The binder covers a two-part surface on the transcriptional regulator YqjI: a helical face with exposed tyrosines, a glycine and a proline, and a neighbouring pair of strands rich in arginine and lysine. It is a 67-residue minibinder that meets this surface with two helices and their connecting loop.

Target sequence: MAIEMFKRGSVEMLALLILNEDDAHGYRIVQEIKDRSDGRLIIKEGSLYPILYKLSDDGYIISQEDISETKLGRKRIRVIYSITPKGREHLIQLKEEYDIVHDSIRCIFERSKSL

Starting binder: SWDEAFERFEDRFDAFIDFYDDLRELLDNTDDDDDDIDEIIERLDERFFEKIRVFFDFRRFIERARD

Co-folded model of the target and the binder:
């Protein structure tokens, strides 16, 4: 329960981080999080897309249709996401909040005699 | 009540997320060169995006009704 809540909050921040570097499709965001975490964070697309929708609804990202081709030349419409200036500000705030919580937890552990 | 209706709707949406992820994993592990598989994935994604939109529209409706 607590691990899942922590993971969800991290996914929002990490999705914004990846989009701050370059526009991306949802499948690319999933792959980047997995690759950069050495396989430790695996987010399924079904969990990601509602988060992206909420971020878009709040004005932190936008979605656009993007046209690609299959190997056989057939056109496919995919959604590509882009961060907004408001989203960039939100990313900075999320990172600061994460750092505060992380440092606080680290301090609690360091003051324990059992570890 | 509105809270009970949304809770049941949320449970059904969560179940659909699990179904979507299971089906996408199966399809993604199939040969990527198959246009029929790509078409199935495209249709599945379109239905899922529609479900997401409906979910958040209903959530906003419930939040306004409670206010």
């Amino acid at each position: 329960m607590a691990i899942e809540m922590f993971k969800r909050g991290s996914v929002e921040m990490l999705a914004l981080l990846i989009l701050n570097e370059d526009d991306a499709h949802g499948y690319r965001i999933v792959q980047e999080i997995k690759d950069r975490s050495d396989g430790r964070l695996i987010i399924k697309e079904g969990s990601l897309y509602p988060i992206l929708y909420k971020l878009s609804d709040d004005g932190y990202i936008i979605s656009q249709e993007d046209i690609s081709e299959t190997k056989l030349g057939r056109k496919r419409i995919r959604v590509i996401y882009s961060i907004t200036p408001k989203g960039r500000e939100h990313l900075i705030q999320l990172k600061e909040e994460y750092d505060i919580v992380h440092d606080s937890i680290r301090c609690i552990f360091e003051r324990s005699k059992s570890l | 009540s509105w809270d009970e209706a949304f809770e049941r709707f949320e449970d059904r949406f969560d179940a659909f997320i699990d179904f979507y992820d299971d089906l996408r994993e199966l399809l993604d592990n199939t040969d990527d060169d198959d246009d029929d598989i790509d078409e199935i994935i495209e249709r599945l994604d379109e239905r899922f995006f529609e479900k997401i939109r409906v979910f958040f529209d209903f959530r906003r409706f419930i939040e306004r009704a409670r206010d």

Every structure and outcome here is computed, and none has been confirmed by experiment. Each design is compared with the current lead, initially the starting binder.

## Design 1: p.Phe48Tyr

Binder Phe48, in helix 2, rests against target Gly46, Tyr49 and Pro50. The p.Phe48Tyr variant is predicted to leave the binder about as able to bind. Tyrosine hydrogen-bonds to the Gly46 backbone but loses Pro50, perhaps an even trade. The current lead stays.

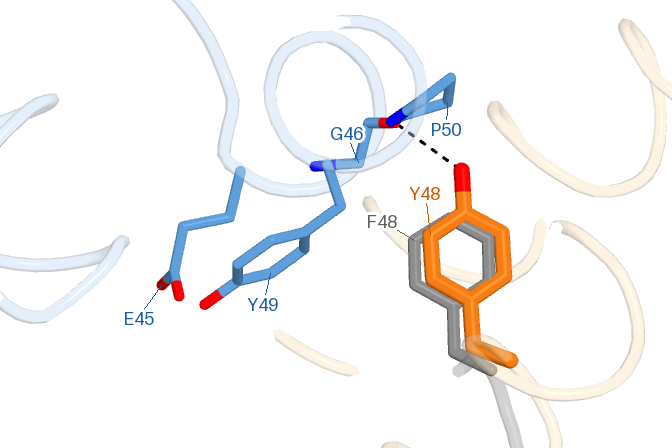
Binder p.Phe48Tyr beside target Glu45, Gly46, Tyr49 and Pro50, with the old side chain gray, the new one orange and target residues blue. These views use one predicted model apiece and draw its polar contacts as dashes; a bond that most other predictions lack is treated as absent in the text.

## Design 2: p.Phe56Trp

Further along helix 2, binder Phe56 lies against target Pro50, Tyr53 and Lys54. This substitution is predicted to destabilize the complex. No reliable binding arrangement emerges, and the larger ring may not fit.

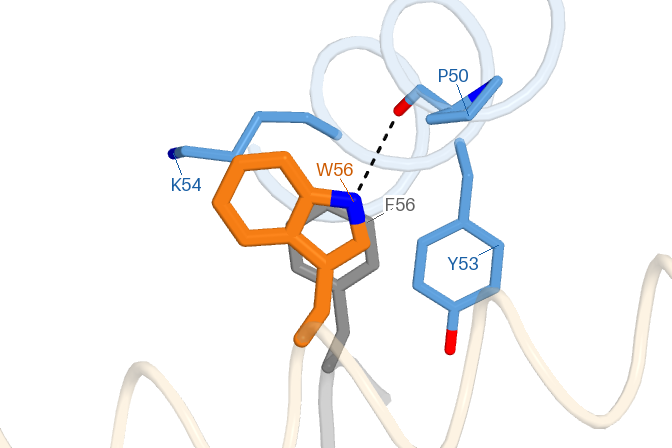
Binder p.Phe56Trp beside target Pro50, Tyr53 and Lys54.

## Design 3: p.Asp35Met

In the binder's loop, Asp35 hydrogen-bonds to target Thr70 and touches Leu72. The change is classed as affinity-reducing in the model. The binder's placement becomes uncertain, possibly because methionine cannot replace the carboxylate's hydrogen bond.

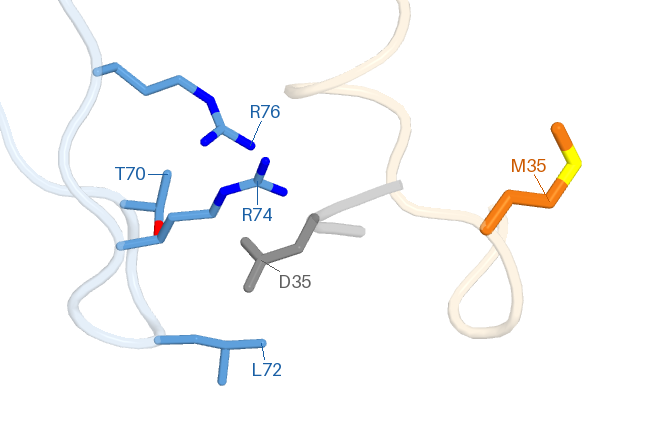
Binder p.Asp35Met, laid onto the earlier design's pose, near target Thr70, Leu72, Arg74 and Arg76.

## Design 4: p.Arg24Tyr

Binder Arg24, in helix 1, forms a salt bridge with target Glu45. The variant is expected to be far less able to bind. It has no dependable docking position, which suggests that Glu45 needs a positive partner here.

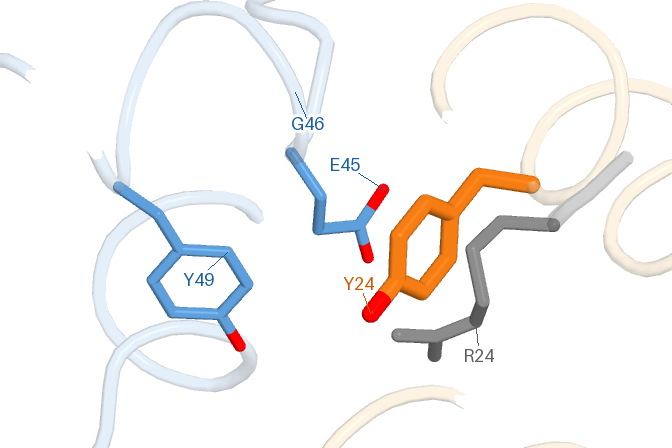
Binder p.Arg24Tyr near target Glu45, Gly46 and Tyr49.

## Design 5: p.Phe48Gln and p.Arg53Met

Binder Phe48 covers target Gly46, Tyr49 and Pro50, while binder Arg53 leans on target Tyr53. Together, the substitutions greatly destabilize the modelled complex. No clear arrangement remains. Losing the ring that tyrosine preserved at position 48 is a plausible cause, but either change could be responsible.

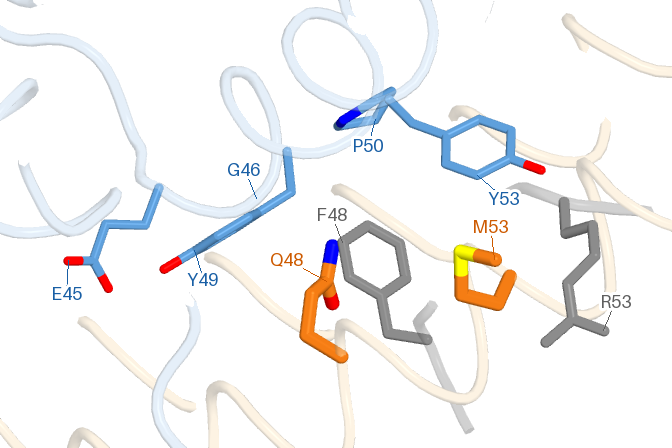
Binder p.Phe48Gln and p.Arg53Met near target Gly46, Tyr49, Pro50 and Tyr53.

## Design 6: p.Ile52Met

Binder Ile52, in helix 2, nestles among target Tyr49, Pro50 and Tyr53. The prediction classes this substitution as strongly affinity-reducing. The binder cannot be placed reliably. Both residues are hydrophobic, so isoleucine's compact, branched shape probably matters.

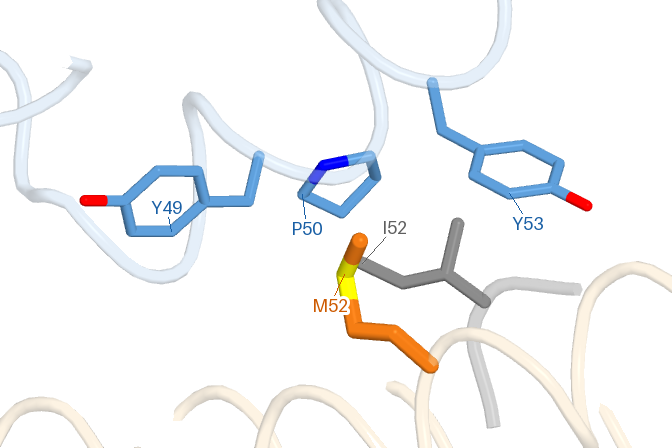
Binder p.Ile52Met beside target Tyr49, Pro50 and Tyr53.

## Design 7: p.Phe56Glu

Glutamate replaces the binder ring that contacts target Pro50, Tyr53 and Lys54. This variant is predicted to bind far less well, and its position is unresolved. Lys54 might seem to invite an acid, but this and the tryptophan result suggest a site suited to a medium-sized nonpolar ring.

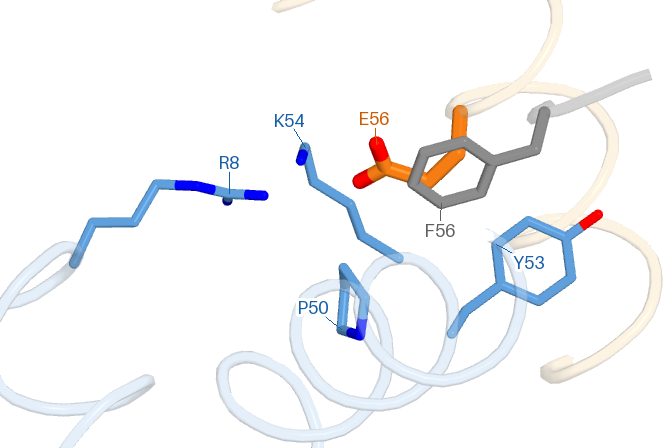
Binder p.Phe56Glu near target Arg8, Pro50, Tyr53 and Lys54.

## Design 8: p.Asp28Glu and p.Glu46Gln

Binder Asp28, in helix 1, sits near the like-charged target Glu45; binder Glu46, in helix 2, has no consistent target contact. The pair is computed to stabilize the complex and becomes the current lead.

Glu28 remains near Glu45, and Gln46 still has no steady partner. Elsewhere, binder Arg24 settles against target Glu45 and binder Glu42 against target Arg76, while binder Asp21 nears Glu45 and binder Tyr20 loses target Tyr49. These shifts do not clearly explain the gain, and neither substitution can be credited alone.

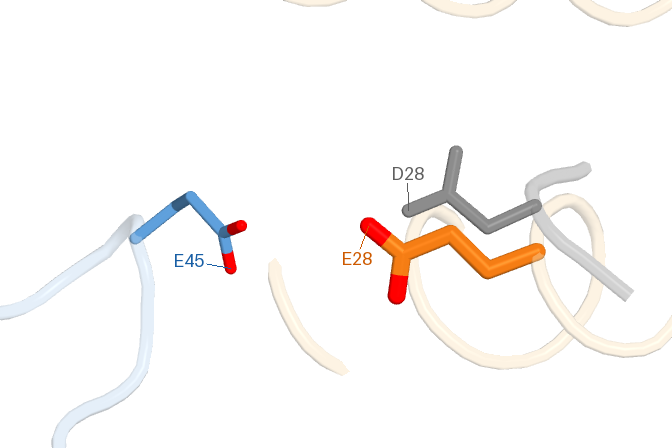
Binder p.Asp28Glu beside target Glu45.

## Design 9: p.Glu39Leu

Binder Glu39, in helix 2, forms a salt bridge with target Arg74. The substitution is predicted to be affinity-enhancing and joins the current lead. Leucine only grazes target Thr70, Arg74 and Lys75, while binder Asp35 gains contact with Arg74 and hydrogen-bonds to Thr70 in this model. The benefit may come from better seating of the loop.

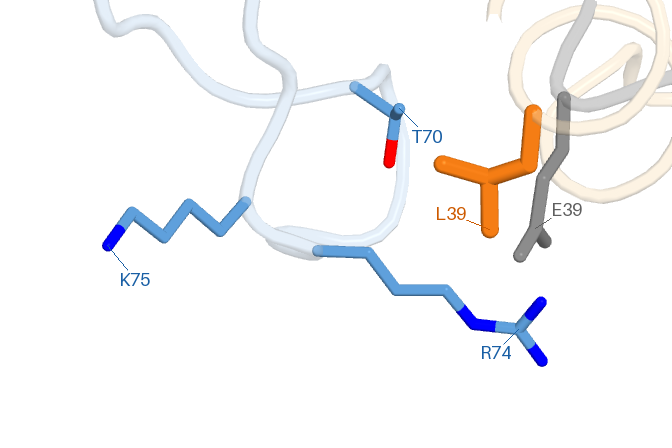
Binder p.Glu39Leu beside target Thr70, Arg74 and Lys75.

## Design 10: p.Asp21Gln

Binder Asp21, in helix 1, touches target Lys44 and hydrogen-bonds to the Gly46 backbone, despite lying near the acidic Glu45. The variant is expected to be much less able to bind. No trustworthy complex results. A short carboxylate's fit to the backbone may outweigh the nearby repulsion.

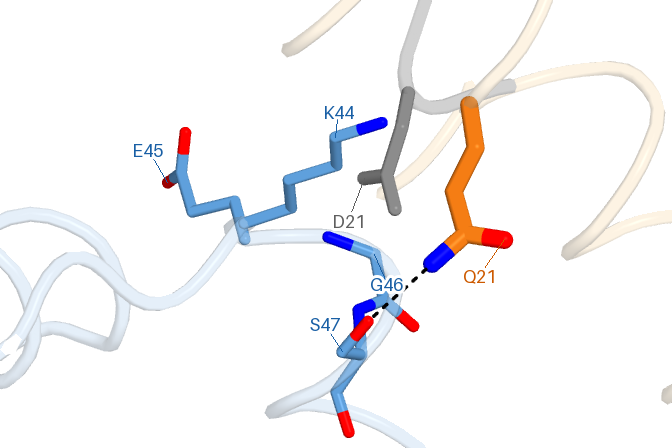
Binder p.Asp21Gln near target Lys44, Glu45, Gly46 and Ser47.

## Design 11: p.Asp45Tyr

Binder Asp45, in helix 2, only brushes target Tyr49. This substitution sharply destabilizes the predicted complex. The docking becomes uncertain, which so light a contact does not explain; a bulky ring may crowd the interface.

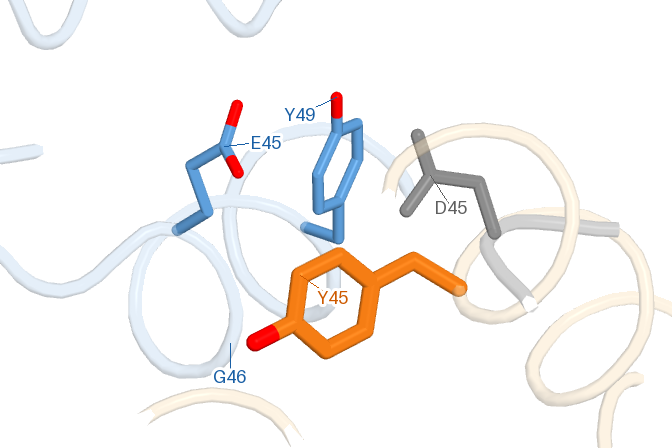
Binder p.Asp45Tyr near target Glu45, Gly46 and Tyr49.

## Design 12: p.Asp38Leu and p.Leu39Glu

In helix 2, binder Asp38 forms a salt bridge with target Arg76, and binder Leu39 skims target Thr70, Arg74 and Lys75. The combination is classed as strongly affinity-reducing in the model, with no settled placement. It removes a charge pair and reverses an earlier gain, and the two effects cannot be separated.

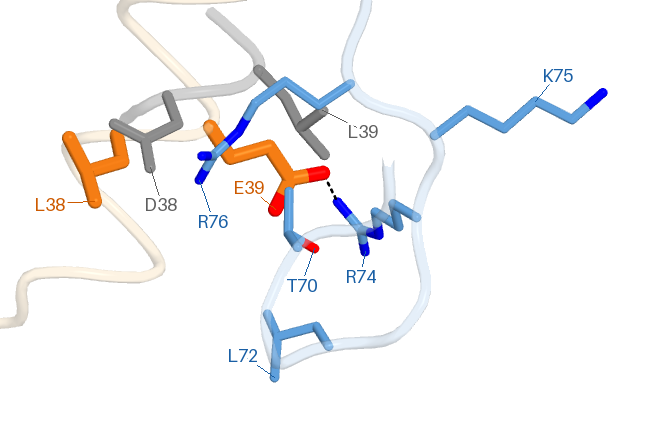
Binder p.Asp38Leu and p.Leu39Glu near target Thr70, Arg74, Lys75 and Arg76.

## Design 13: p.Ile17Met

Binder Ile17, in helix 1, sits against target Gly46. The variant is predicted to bind far less well, and no convincing arrangement is found. Glycine exposes the target's backbone, which a compact side chain may cover better than a long, flexible one.

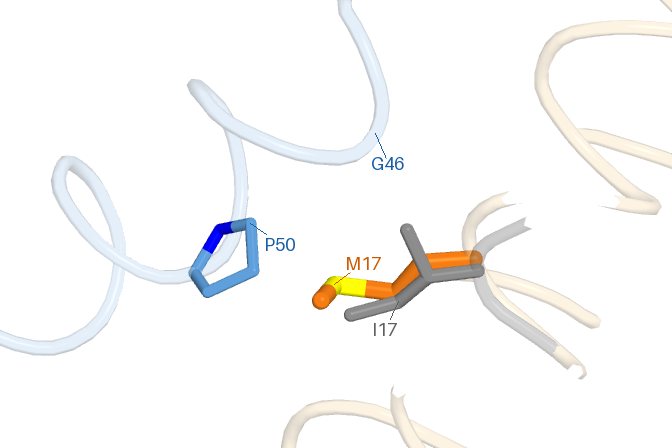
Binder p.Ile17Met near target Gly46 and Pro50.

## Design 14: p.Glu42Asp

In the current lead, binder Glu42, in helix 2, touches target Ile77 and hydrogen-bonds to its backbone. The substitution is computed to stabilize the complex and is carried forward.

Aspartate instead contacts target Arg76 and Arg78, forming a salt bridge with Arg76, and binder Asp34 gains a backbone hydrogen bond to target Arg74. The shorter side chain appears to place the same charge better against these basic strands.

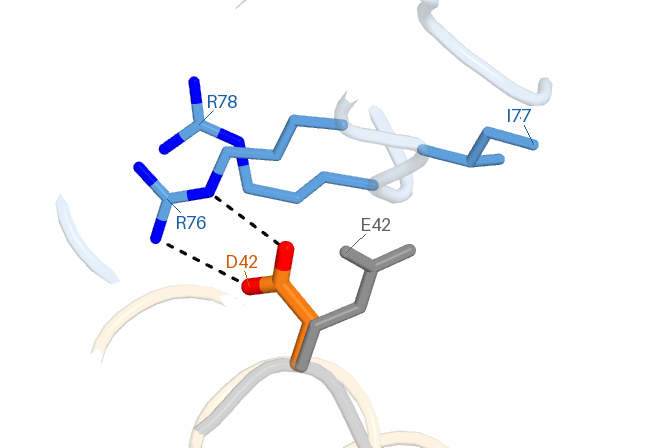
Binder p.Glu42Asp beside target Arg76, Ile77 and Arg78.

## Design 15: p.Asp42Tyr

Binder Asp42 now pairs with target Arg76 and touches Arg78. Tyrosine here is predicted to be strongly affinity-reducing. It rests on target Ile77 and gives up both arginines. Binder Asp35 gains a salt bridge to target Arg74, but binder Glu25 loses its bridge to target Lys44, and binder Asp34 its backbone bond. The bulky, neutral ring seems to shift the wider interface.

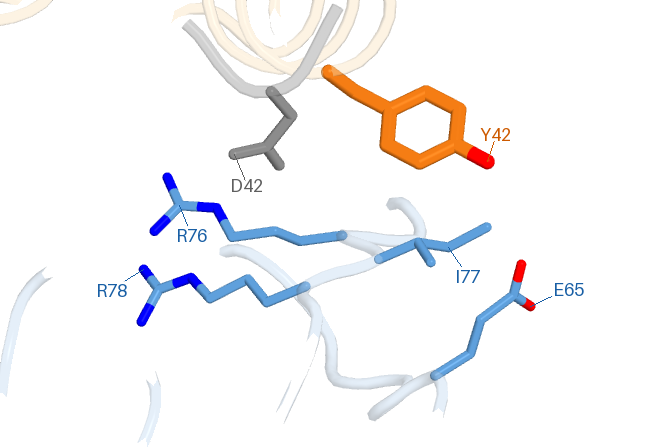
Binder p.Asp42Tyr near target Glu65, Arg76, Ile77 and Arg78.

## Design 16: p.Asp34Glu and p.Asp42Met

Binder Asp34, in the loop, makes a backbone hydrogen bond to target Arg74, while binder Asp42 bridges to target Arg76 and touches Arg78. The variant is expected to be less able to bind. Glu34 has no lasting contact, and Met42 touches target Arg76 and Ile77 without a charge pair. Either loss could account for the decline.

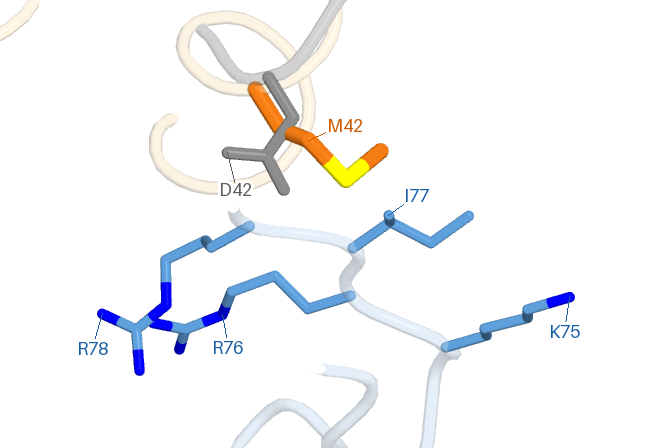
Binder p.Asp42Met beside target Lys75, Arg76, Ile77 and Arg78.

## Design 17: p.Asp45Leu

Leucine replaces binder Asp45, which lightly touches target Tyr49. The substitution greatly destabilizes the modelled complex, leaving the binder's position in doubt. Tyrosine fared similarly, so a small or acidic residue may be needed, though the contacts do not show why.

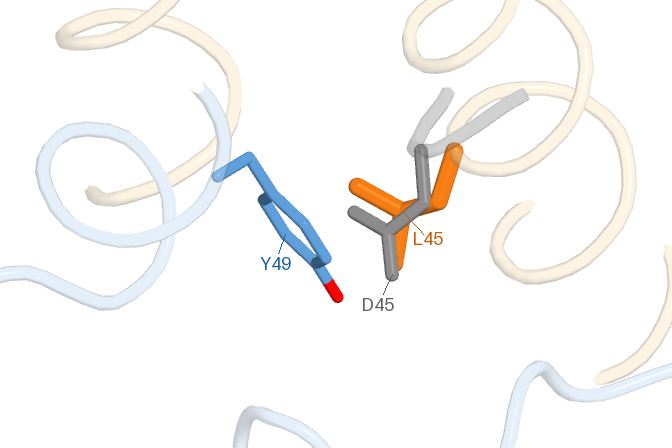
Binder p.Asp45Leu beside target Tyr49.

## What the target favors

The best design overall is design 14, carrying p.Asp28Glu, p.Glu39Leu, p.Glu42Asp and p.Glu46Gln. It is predicted to bind far better than the starting binder, with a confidently modelled interface.

Final binder: SWDEAFERFEDRFDAFIDFYDDLRELLENTDDDDDDIDLIIDRLDQRFFEKIRVFFDFRRFIERARD

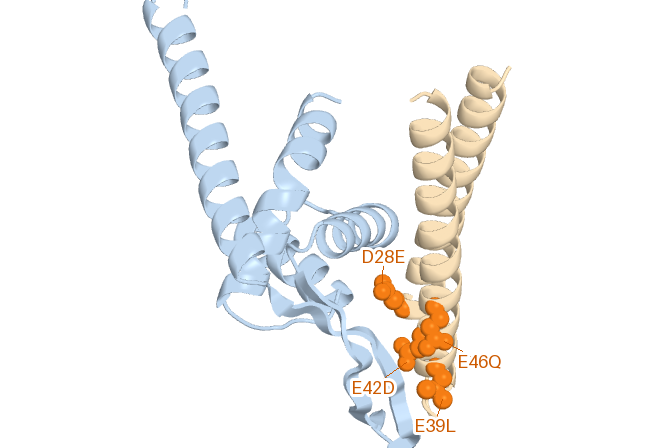
The final complex, with the target pale blue, the binder pale orange and side chains that differ from the start as orange spheres.

On the target's helical face, from Gly46 to Lys54, the predictions favor closely fitted nonpolar side chains: isoleucine at binder positions 17 and 52, phenylalanine or tyrosine at 48, and phenylalanine at 56. At its edge, they favor keeping binder Asp21 for the target's Gly46 backbone and binder Arg24 for target Glu45.

Along the basic strands, the predictions favor short acids: binder Asp35 at target Thr70, and binder Asp42, probably with Asp38, at target Arg76. Position 39 is the exception, where leucine fares better than a salt-bridging glutamate.

The predictions argue against methionine in place of either isoleucine, a larger ring or an acid at binder position 56, and hydrophobic replacements for binder Asp35, Asp42 or even the lightly engaged Asp45.